This site asks a binder to do two jobs at once. The target's Leu68, Leu69 and Leu72 offer a greasy surface that rewards nonpolar packing, but polar groups crowd its edges: Asp50 with its negative charge, Asn74, Thr80 and Asn82, plus exposed backbone around Leu68 and Lys70 that can hydrogen-bond. A good binder has to bury the grease without stranding the polar groups.

The target is HPr kinase/phosphorylase from Methylophaga, possibly a single domain of it. The binder is a nanobody, numbered here sequentially along the chain rather than by an antibody scheme. The structures and the shifts in binding described below all come from computational models; nobody has measured them.

Target sequence: MAQAIQTNSHYGVMVCVNGSGVLISGSPGIGKSSLALQLIIEGHQLVADDVIDLTIEKNQLIGRSPSLLKSLLNTRELGTINIEHQFGPAHVTDYASLHYQLILHEKLTLDSQLEGNQSNQTILGINIPTLHLSLSNPVPVLIRLLTWLNIQQSTNDANEQLKYRQLQQIQQ

Starting nanobody, the first current lead: EVQLVESGGGLVQTGDSLRLSCAASGSISGFLVTAWFRQAPGKQRELVARVINDVSTEYADFAKVRFTISRDTAKQTVYLQMSSLRPEDTAVYYCAVGNTRKTYWGQGTQVTVSS

Co-folded model of the target and the binder:
């Protein structure tokens, strides 16, 4: 019997960055696992490589590794690495809520349907903010991704603080 | 597409040895991971042993001394040699293989260890 009861497998790499699940998408061999390894070395957590089991739980999109592949990161040059064994349990997680997607491109040609390098894509009925990055840009993908995520988190924090202050004003 | 069929399970006594076999319908040399898992009643399925890239072997703590995973690539068969069996080893044992795109599981074979 298969271990997953109802799963929708998705191709990519999923990493948890400061509590937020990030799906890294792109053509096979484009460098998704290499980016994931860079994120792991920076202190973030591997969720799943290559096969991501996605489920809807309480209107959130949850990603997991199949148990067979748990903690494994397959790289072209270094082979398959057990991240938990090599870096410790703090660098893996059993699951994460998928909040963001990064799509890697060899060349990025923008059209009128994209707001610059950003879009929103629907995965299993959930809207996921999506960043598009070109590998032809000399700035490392890692730095560009982490900067974008920081901006997303700062915007969300500011919005929550504004809502909180408004509620406190009403109570007075 | 690969089908996996486990065999060799059964009822044994504490201290016995047992060898599980998993016959694959195709080549197992092309898979990144080959593994045995087990699931006791009311518990989550847990890793027993796995072979990664045909070279690295990982064992769960309970299995490190008593169990050995092996493969016969000529016969497309994966084995789990179990020794010094205990009642706690009672479970359904599953064979699994996986690559970068897909994972495959057998239907399982029951192992019951009596006191």
């Amino acid at each position: 019997m298969a271990q997953a009861i109802q799963t929708n497998s998705h191709y990519g790499v999923m990493v948890c960055v400061n509590g937020s699940g990030v799906l890294i998408s792109g053509s096979p061999g484009i460098g998704k696992s290499s980016l994931a390894l860079q994120l792991i070395i920076e202190g973030h957590q591997l969720v799943a490589d290559d096969v991501i089991d996605l489920t809807i739980e309480k209107n959130q999109l949850i990603g997991r590794s199949p148990s067979l592949l748990k903690s494994l990161l397959n790289t072209r040059e270094l082979g398959t690495i057990n991240i938990e064994h090599q870096f410790g349990p703090a660098h893996v997680t059993d699951y994460a809520s998928l909040h963001y997607q990064l799509i890697l491109h060899e060349k990025l040609t923008l059209d009128s349907q994209l707001e610059g390098n950003q879009s929103n894509q629907t995965i299993l009925g959930i809207n996921i903010p999506t960043l598009h990055l070109s590998l032809s840009n000399p700035v490392p993908v890692l730095i560009r991704l982490l900067t974008w995520l920081n901006i997303q988190q700062s915007t969300n924090d500011a919005n929550e603080q504004l809502k909180y202050r408004q509620l406190q004003q009403i109570q007075q | 597409e690969v089908q996996l069929v486990e065999s060799g399970g059964g009822l044994v006594q504490t201290g016995d040895s047992l060898r599980l076999s998993c016959a694959a319908s195709g080549s197992i040399s092309g898979f990144l991971v080959t593994a045995w898992f087990r699931q006791a009643p009311g518990k989550q399925r847990e890793l027993v042993a796995r072979v990664i890239n045909d070279v690295s072997t990982e064992y769960a703590d309970f299995a490190k001394v008593r169990f050995t995973i092996s493969r016969d690539t000529a016969k497309q068969t994966v084995y789990l040699q179990m020794s010094s069996l205990r009642p706690e080893d009672t479970a359904v044992y599953y064979c699994a293989v996986g690559n970068t795109r897909k994972t495959y599981w057998g239907q399982g074979t029951q192992v019951t260890v009596s006191s």

At the start, the binder's Arg50 and Ile52 (CDR2) and Val33 (CDR1) cover the leucines, with Thr103 (CDR3) alongside. Asn53 and Glu58 (CDR2) hydrogen-bond to the target's Thr80 and Asn82.

## Design 1: R50N, N53R

Both substitutions are in CDR2. In the current lead, Arg50 hydrogen-bonds through its side chain to the target backbone at Leu68 and Lys70 and packs on Leu72, while Asn53 hydrogen-bonds to Thr80.

For R50N with N53R, the predicted outcome is a large loss of affinity, so the lead stays as it is. The model finds no binding mode it trusts, and new contacts can't be read. Asn is much shorter than Arg and probably cannot cover the same ground.

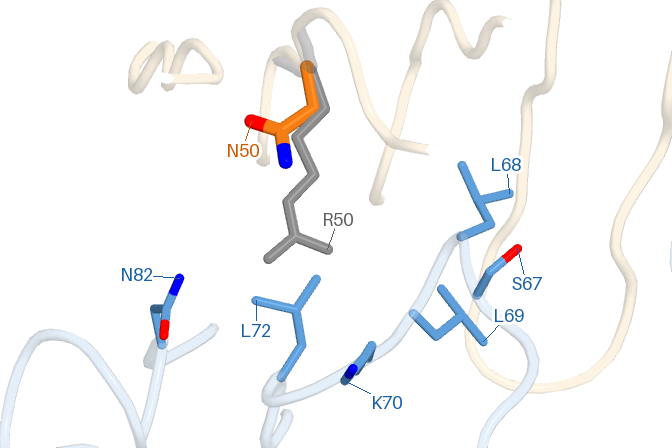
Close-up of R50N laid onto the earlier pose, old side chain gray and new one orange, with the target's Leu68, Lys70 and Leu72 among the residues in blue. The close-ups each come from a single predicted structure, whose polar contacts are dashed; the text counts only contacts that most of the models share.

## Design 2: R50G, G98D

Arg50 changes again, this time to Gly, with its backbone hydrogen bonds and Leu72 packing at stake. In CDR3, Gly98, which only grazes the target's Leu68, becomes Asp.

As a result of R50G and G98D, predicted affinity decreases sharply, and the lead is kept. No reliable pose emerges. Gly has no side chain to replace what Arg50 does, and Asp98 may add to the damage by bringing a charge near a leucine.

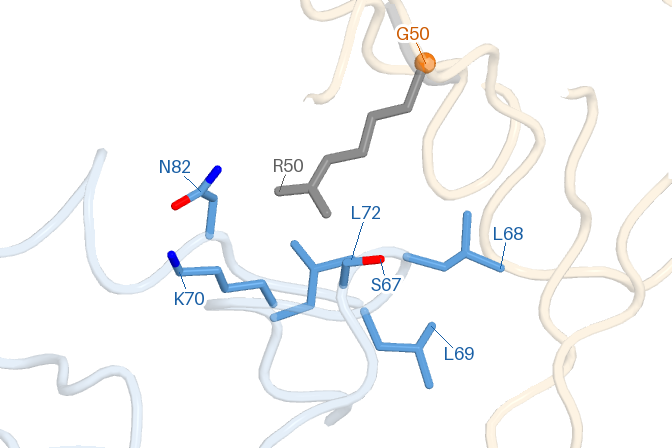
Close-up of R50G laid onto the earlier pose, with the target's Leu68, Lys70 and Leu72 among the residues drawn.

## Design 3: K102Y, T103I

Two CDR3 neighbors change. Lys102 makes only slight contact with the target's Val51; Thr103 packs on Leu68 and Leu69.

Set against the current lead, the K102Y, T103I variant has higher predicted affinity for the target, and it becomes the new lead. Ile103 keeps both leucines and adds Pro66, while Tyr102 has no lasting target contact. A larger, fully nonpolar side chain plausibly suits this greasy patch better than Thr, though the two substitutions are not tested apart.

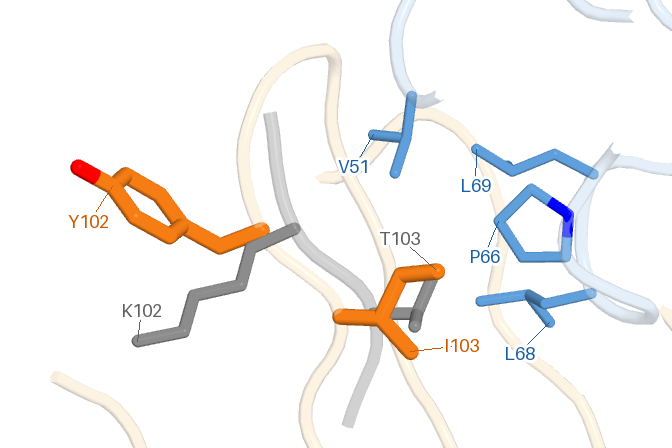
Close-up of K102Y and T103I beside the target's Val51, Pro66, Leu68 and Leu69.

## Design 4: E58A, R101F

In CDR2, Glu58 hydrogen-bonds to the target's Asn82 and packs on His85. In CDR3, Arg101 packs on Tyr11. Here they become Ala and Phe.

Applied to this binder, E58A with R101F is predicted to be strongly detrimental to binding the target, so neither is carried forward. The model loses a dependable pose. Ala cannot make Glu58's side-chain hydrogen bond, which may be part of the cost; Phe101's share is unknown.

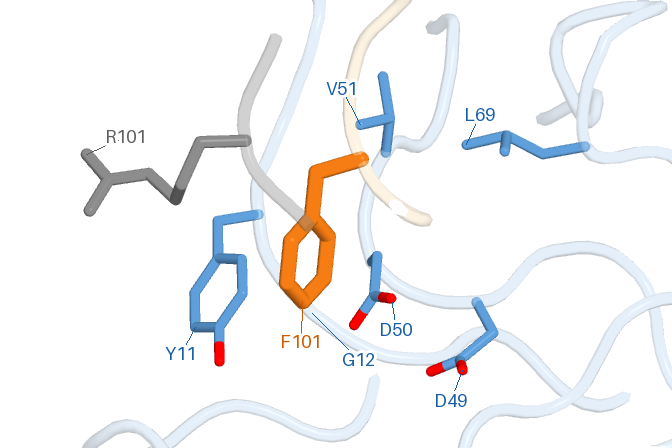
Close-up of R101F laid onto the earlier pose, near the target's Tyr11, Asp50 and Val51.

## Design 5: L32Y, I52P

Leu32 (CDR1) packs on the target's Asn74, a polar partner for a greasy side chain. Ile52 (CDR2) packs on Leu72 and Thr80.

Checked in silico, L32Y with I52P looks like a clear binder upgrade, and it becomes the current lead. Tyr32 hydrogen-bonds to Asp50 and packs on Asp50, Leu69 and Asn74. Pro52 keeps Leu72 but gives up Thr80. Nearby, Asn53 loses its hydrogen bond to Thr80, while Asp54 gains one to that residue's backbone. Tyr has both a ring and a hydroxyl, which likely fits this mixed corner better than Leu, but Pro52 may contribute too.

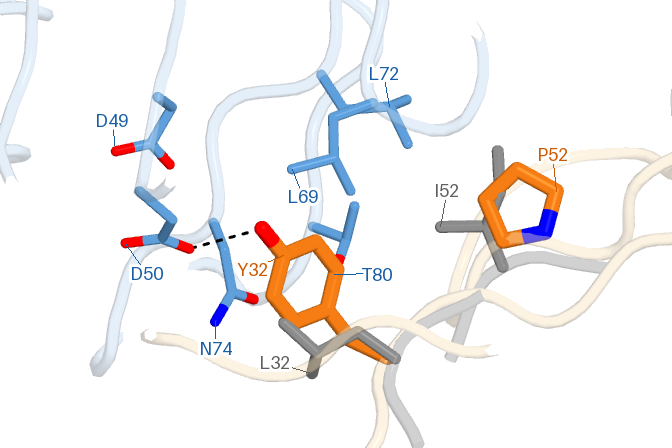
Close-up of L32Y and I52P, with the target's Asp50, Leu69, Leu72, Asn74 and Thr80 among the residues drawn.

## Design 6: R50L, N53S, I103Y

Arg50 still holds the backbone of the target's Leu68 and Lys70 and packs on Leu72. Asn53 now only brushes Thr80. Ile103 packs on Val51, Pro66, Leu68 and Leu69. They change to Leu, Ser and Tyr.

The predicted outcome of this triple substitution is a large loss of affinity; the lead does not change. The binder settles in a different pose. Tyr103 packs on His10, Tyr11 and Val51 and hydrogen-bonds to the backbone of Asp50, leaving the leucines, while Leu50 and Ser53 make only faint contacts. Leu cannot hydrogen-bond through its side chain, so losing Arg50 is a likely part of the problem.

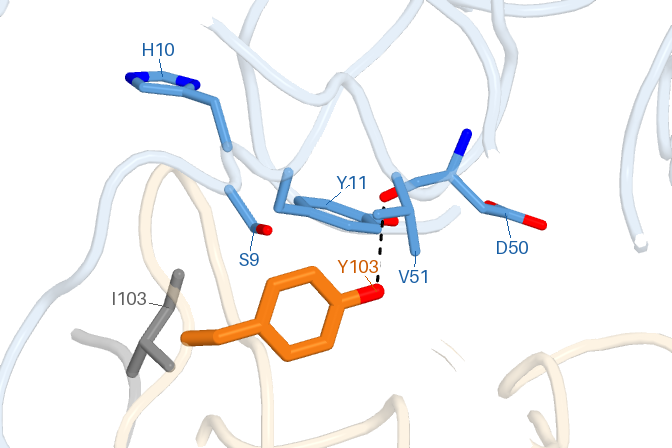
Close-up of I103Y in its new pose with the old binder overlaid, near the target's His10, Tyr11, Asp50 and Val51.

## Design 7: R50I, I103K

The same two anchors are altered: Arg50, with its backbone hydrogen bonds and Leu72 packing, becomes Ile, and Ile103, packed among Val51, Pro66, Leu68 and Leu69, becomes Lys.

As a result of R50I and I103K, predicted affinity falls far below the lead's, and the lead stands. No trustworthy pose remains. The pair moves a positive charge into a greasy pocket and removes one from a polar spot, a plausible mismatch at both ends.

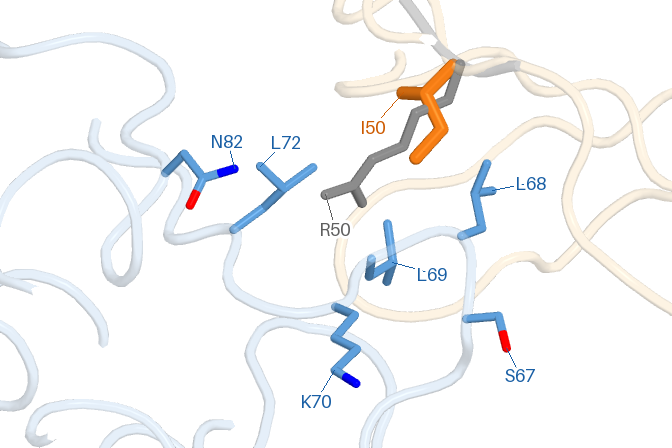
Close-up of R50I laid onto the earlier pose, with the target's Leu68, Lys70 and Leu72 among the residues drawn.

## Design 8: Y102K, I103S

Tyr102 lightly touches the target's Val51, and Ile103 has its packing on Val51, Pro66, Leu68 and Leu69. Lys and Ser take their places.

Next to the current lead, the Y102K, I103S variant has much lower predicted affinity for the target and is dropped. The model offers no pose worth reading. Ser is small and polar, so it probably leaves the leucines poorly covered.

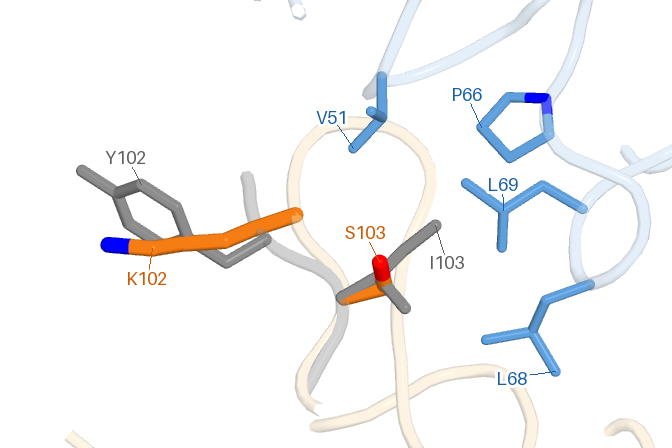
Close-up of Y102K and I103S laid onto the earlier pose, beside the target's Val51, Pro66, Leu68 and Leu69.

## Design 9: A35H, Y102A

Ala35, at the end of CDR1, sits close to the target's Leu68 but hardly contacts it. Tyr102 has its light touch on Val51. They become His and Ala.

Applied to this binder, A35H with Y102A is predicted to be severely detrimental to binding the target, and the lead is unchanged. Again no dependable pose appears. His is far bulkier than Ala and may not fit this tight spot, though Y102A is not ruled out as a cause.

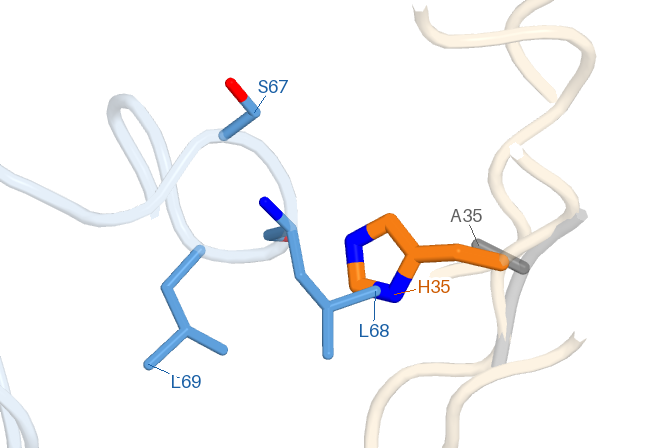
Close-up of A35H laid onto the earlier pose, near the target's Ser67, Leu68 and Leu69.

## Design 10: Y32N, N53I

Tyr32 hydrogen-bonds to the target's Asp50 and packs on Asp50, Leu69 and Asn74; Asn53 only skims Thr80. The substitutions are Asn and Ile.

Checked in silico, Y32N with N53I looks like a severe binder downgrade, so the lead remains. Asn32 retains only weak contact with Asp50 and Asn74, and Ile53 touches Thr80 no more firmly than Asn did. Asn is polar but small and has no aromatic ring, which likely explains the lost packing.

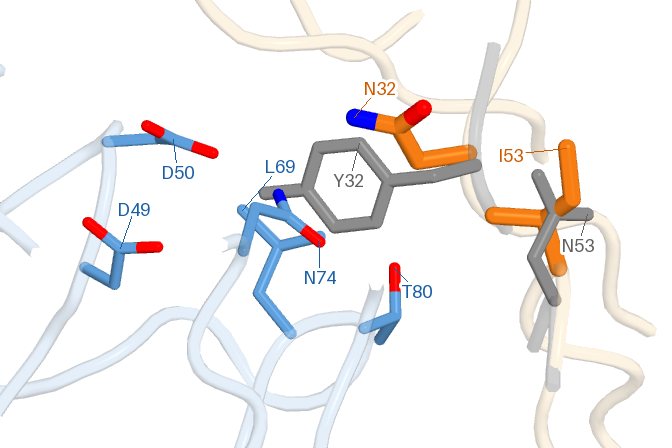
Close-up of Y32N and N53I, with the target's Asp50, Leu69, Asn74 and Thr80 among the residues drawn.

## Design 11: Y32L, Y102D

Tyr32, with its Asp50 hydrogen bond and its packing, reverts to the starting Leu. Tyr102, lightly against the target's Val51, becomes Asp.

For Y32L with Y102D, the predicted outcome is a loss of affinity, plain but not among the largest, and the lead is kept. Leu32 packs only on Asn74, Asp102 still just grazes Val51, and Ile103 no longer packs on Val51. Leu cannot hydrogen-bond to Asp50 through its side chain, which probably accounts for some of the drop.

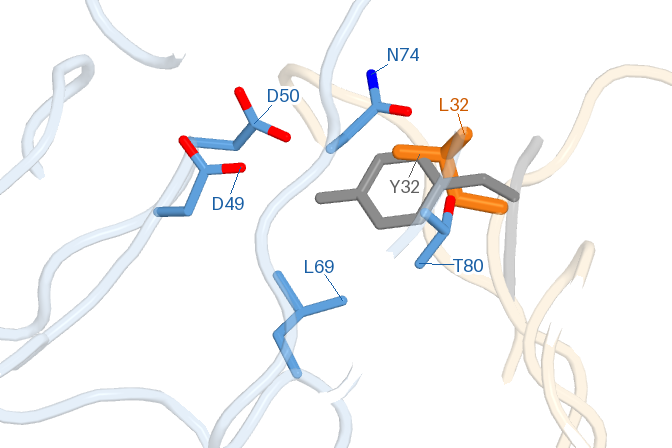
Close-up of Y32L, with the target's Asp50, Leu69 and Asn74 among the residues drawn.

## Design 12: F31V, T34M, T100S

Phe31 and Thr34 (CDR1) have no steady contact with the target. Thr100 (CDR3) lies lightly against Tyr11, Asp50 and Asn74.

As a result of F31V, T34M and T100S, predicted affinity increases, and this becomes the current lead. Val31 and Met34 still make no steady target contact, and Ser100 loosely touches Tyr11 and Asp50. The contacts do not explain the gain, and nothing shows which substitution brings it.

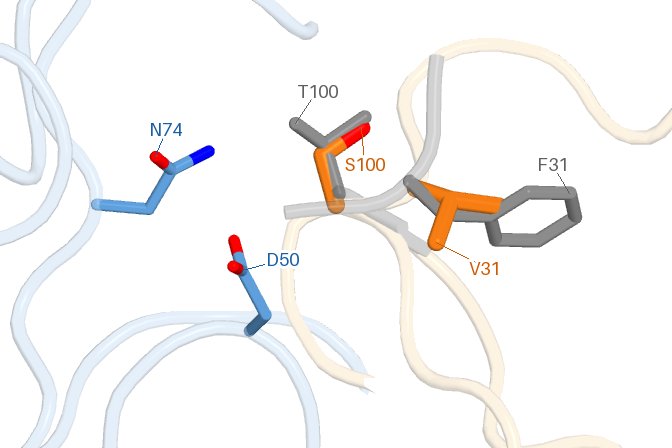
Close-up of F31V and T100S, with the target's Asp50 and Asn74.

## Design 13: Y32L, P52I

Both positions return to their starting residues. Tyr32 gives up its Asp50 hydrogen bond and its packing on Asp50, Leu69 and Asn74; Pro52 gives up its place on the target's Leu72.

Compared with the current lead, the Y32L, P52I variant has far lower predicted affinity for the target, so neither reversal is kept. Leu32 packs only on Asn74. Ile52 covers Leu72 and Thr80, and Asn53 regains hydrogen bonds to Thr80, but Asp54 loses its own. The restored contacts do not compensate, perhaps because Asp50 is left without its polar partner.

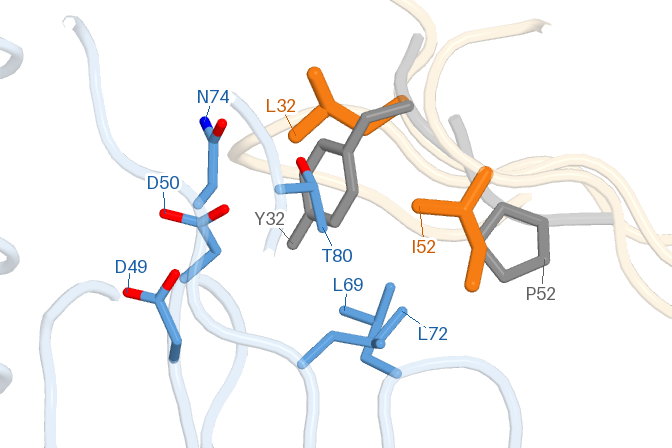
Close-up of Y32L and P52I, with the target's Asp50, Leu72, Asn74 and Thr80 among the residues drawn.

## Design 14: Y32V, R50K, N99V

Tyr32 and Arg50 have the roles already described, on Asp50 and on the backbone near Leu68. Asn99 (CDR3) barely meets the target's Asp50. They become Val, Lys and Val.

Applied to this binder, the trio is predicted to be strongly detrimental to binding the target, and the lead holds. The pose shifts. Lys50 hydrogen-bonds to the backbone of Ser67, Leu68 and Lys70 but no longer packs on Leu72; Val32 reaches only Asn74. Keeping the positive charge at position 50 does not rescue a design that also lacks Tyr32's polar group.

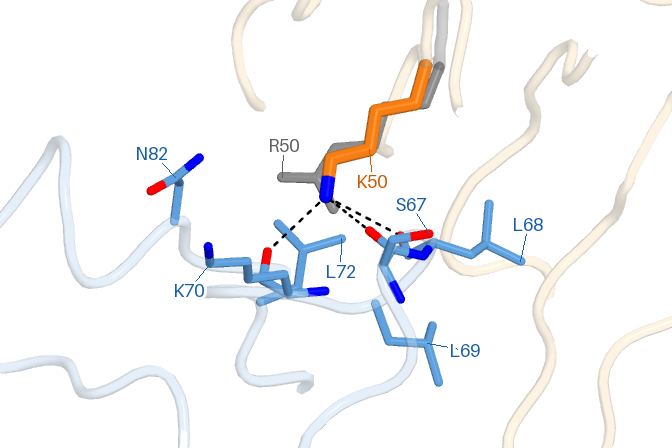
Close-up of R50K, with the target's Ser67, Leu68, Lys70 and Leu72 among the residues drawn.

## Design 15: E58T, R101K

Glu58 hydrogen-bonds to the target's Asn82, and Arg101 packs on Tyr11. Thr and Lys replace them.

Checked in silico, E58T with R101K looks like a severe binder downgrade, and the lead stays. No reliable pose survives. Thr is shorter than Glu and may fall short of Asn82; whether Lys101 also hurts cannot be separated.

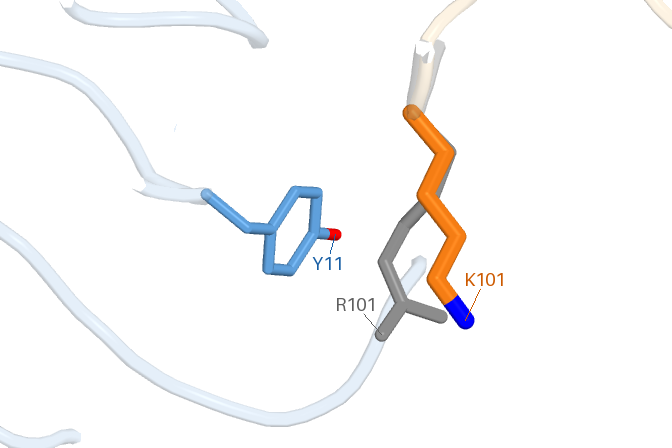
Close-up of R101K laid onto the earlier pose, with the target's Tyr11.

## Design 16: P52M, N53E, S100R

Pro52 packs on the target's Leu72, Asn53 skims Thr80, and Ser100 lies loosely by Tyr11 and Asp50. They change to Met, Glu and Arg.

The predicted outcome for this trio is a loss of affinity, plain rather than drastic, and it is not carried forward. Met52 packs on Thr80 instead of Leu72, and Glu53 stays a light contact. Arg100 packs on Asp50 and Asn74 but comes close to the target's Arg76. Repulsion between those like charges may offset the attraction to Asp50.

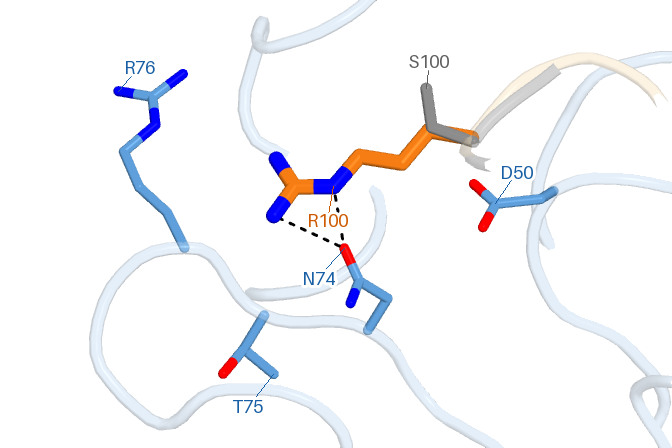
Close-up of S100R, with the target's Asp50, Asn74, Thr75 and Arg76.

## The overall best

The best design is the lead set by F31V, T34M and T100S, which also carries K102Y, T103I, L32Y and I52P. Its predicted affinity is far better than the starting nanobody's.

Final sequence: EVQLVESGGGLVQTGDSLRLSCAASGSISGVYVMAWFRQAPGKQRELVARVPNDVSTEYADFAKVRFTISRDTAKQTVYLQMSSLRPEDTAVYYCAVGNSRYIYWGQGTQVTVSS

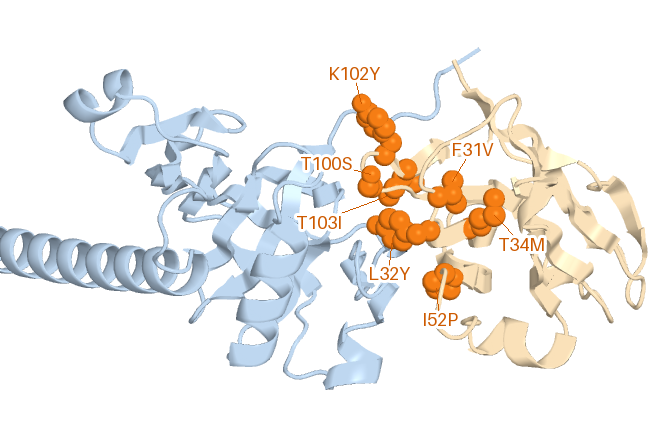
The whole final complex, target pale blue and binder pale orange, with side chains that differ from the start as orange spheres.

## What this target wants from a binder

The predictions favor Arg at position 50, long enough to hydrogen-bond to the backbone at Leu68 and Lys70 while packing on Leu72. Asn, Gly, Leu, Ile and Lys all accompany large losses, though always alongside other changes.

At position 32, they favor Tyr, which pairs a ring with a polar group beside Asp50. Asn, Leu and Val each do worse in combination. Position 103 wants a nonpolar side chain of Ile's size against Pro66, Leu68 and Leu69; designs with Tyr, Lys or Ser there fall far behind.

Pro52 is worth keeping on Leu72, although its own effect is never isolated. Glu58, on Asn82, and Arg101, on Tyr11, also look worth keeping, but they only ever change together, so their shares are unknown. A small residue seems safest at position 35, and at position 100 near Arg76, where added positive charge is a risk.

Positions 53 and 102 touch the target lightly in the best design, and their preferences remain unclear. The gain that came with F31V, T34M and T100S is a reminder that contacts alone do not account for every prediction.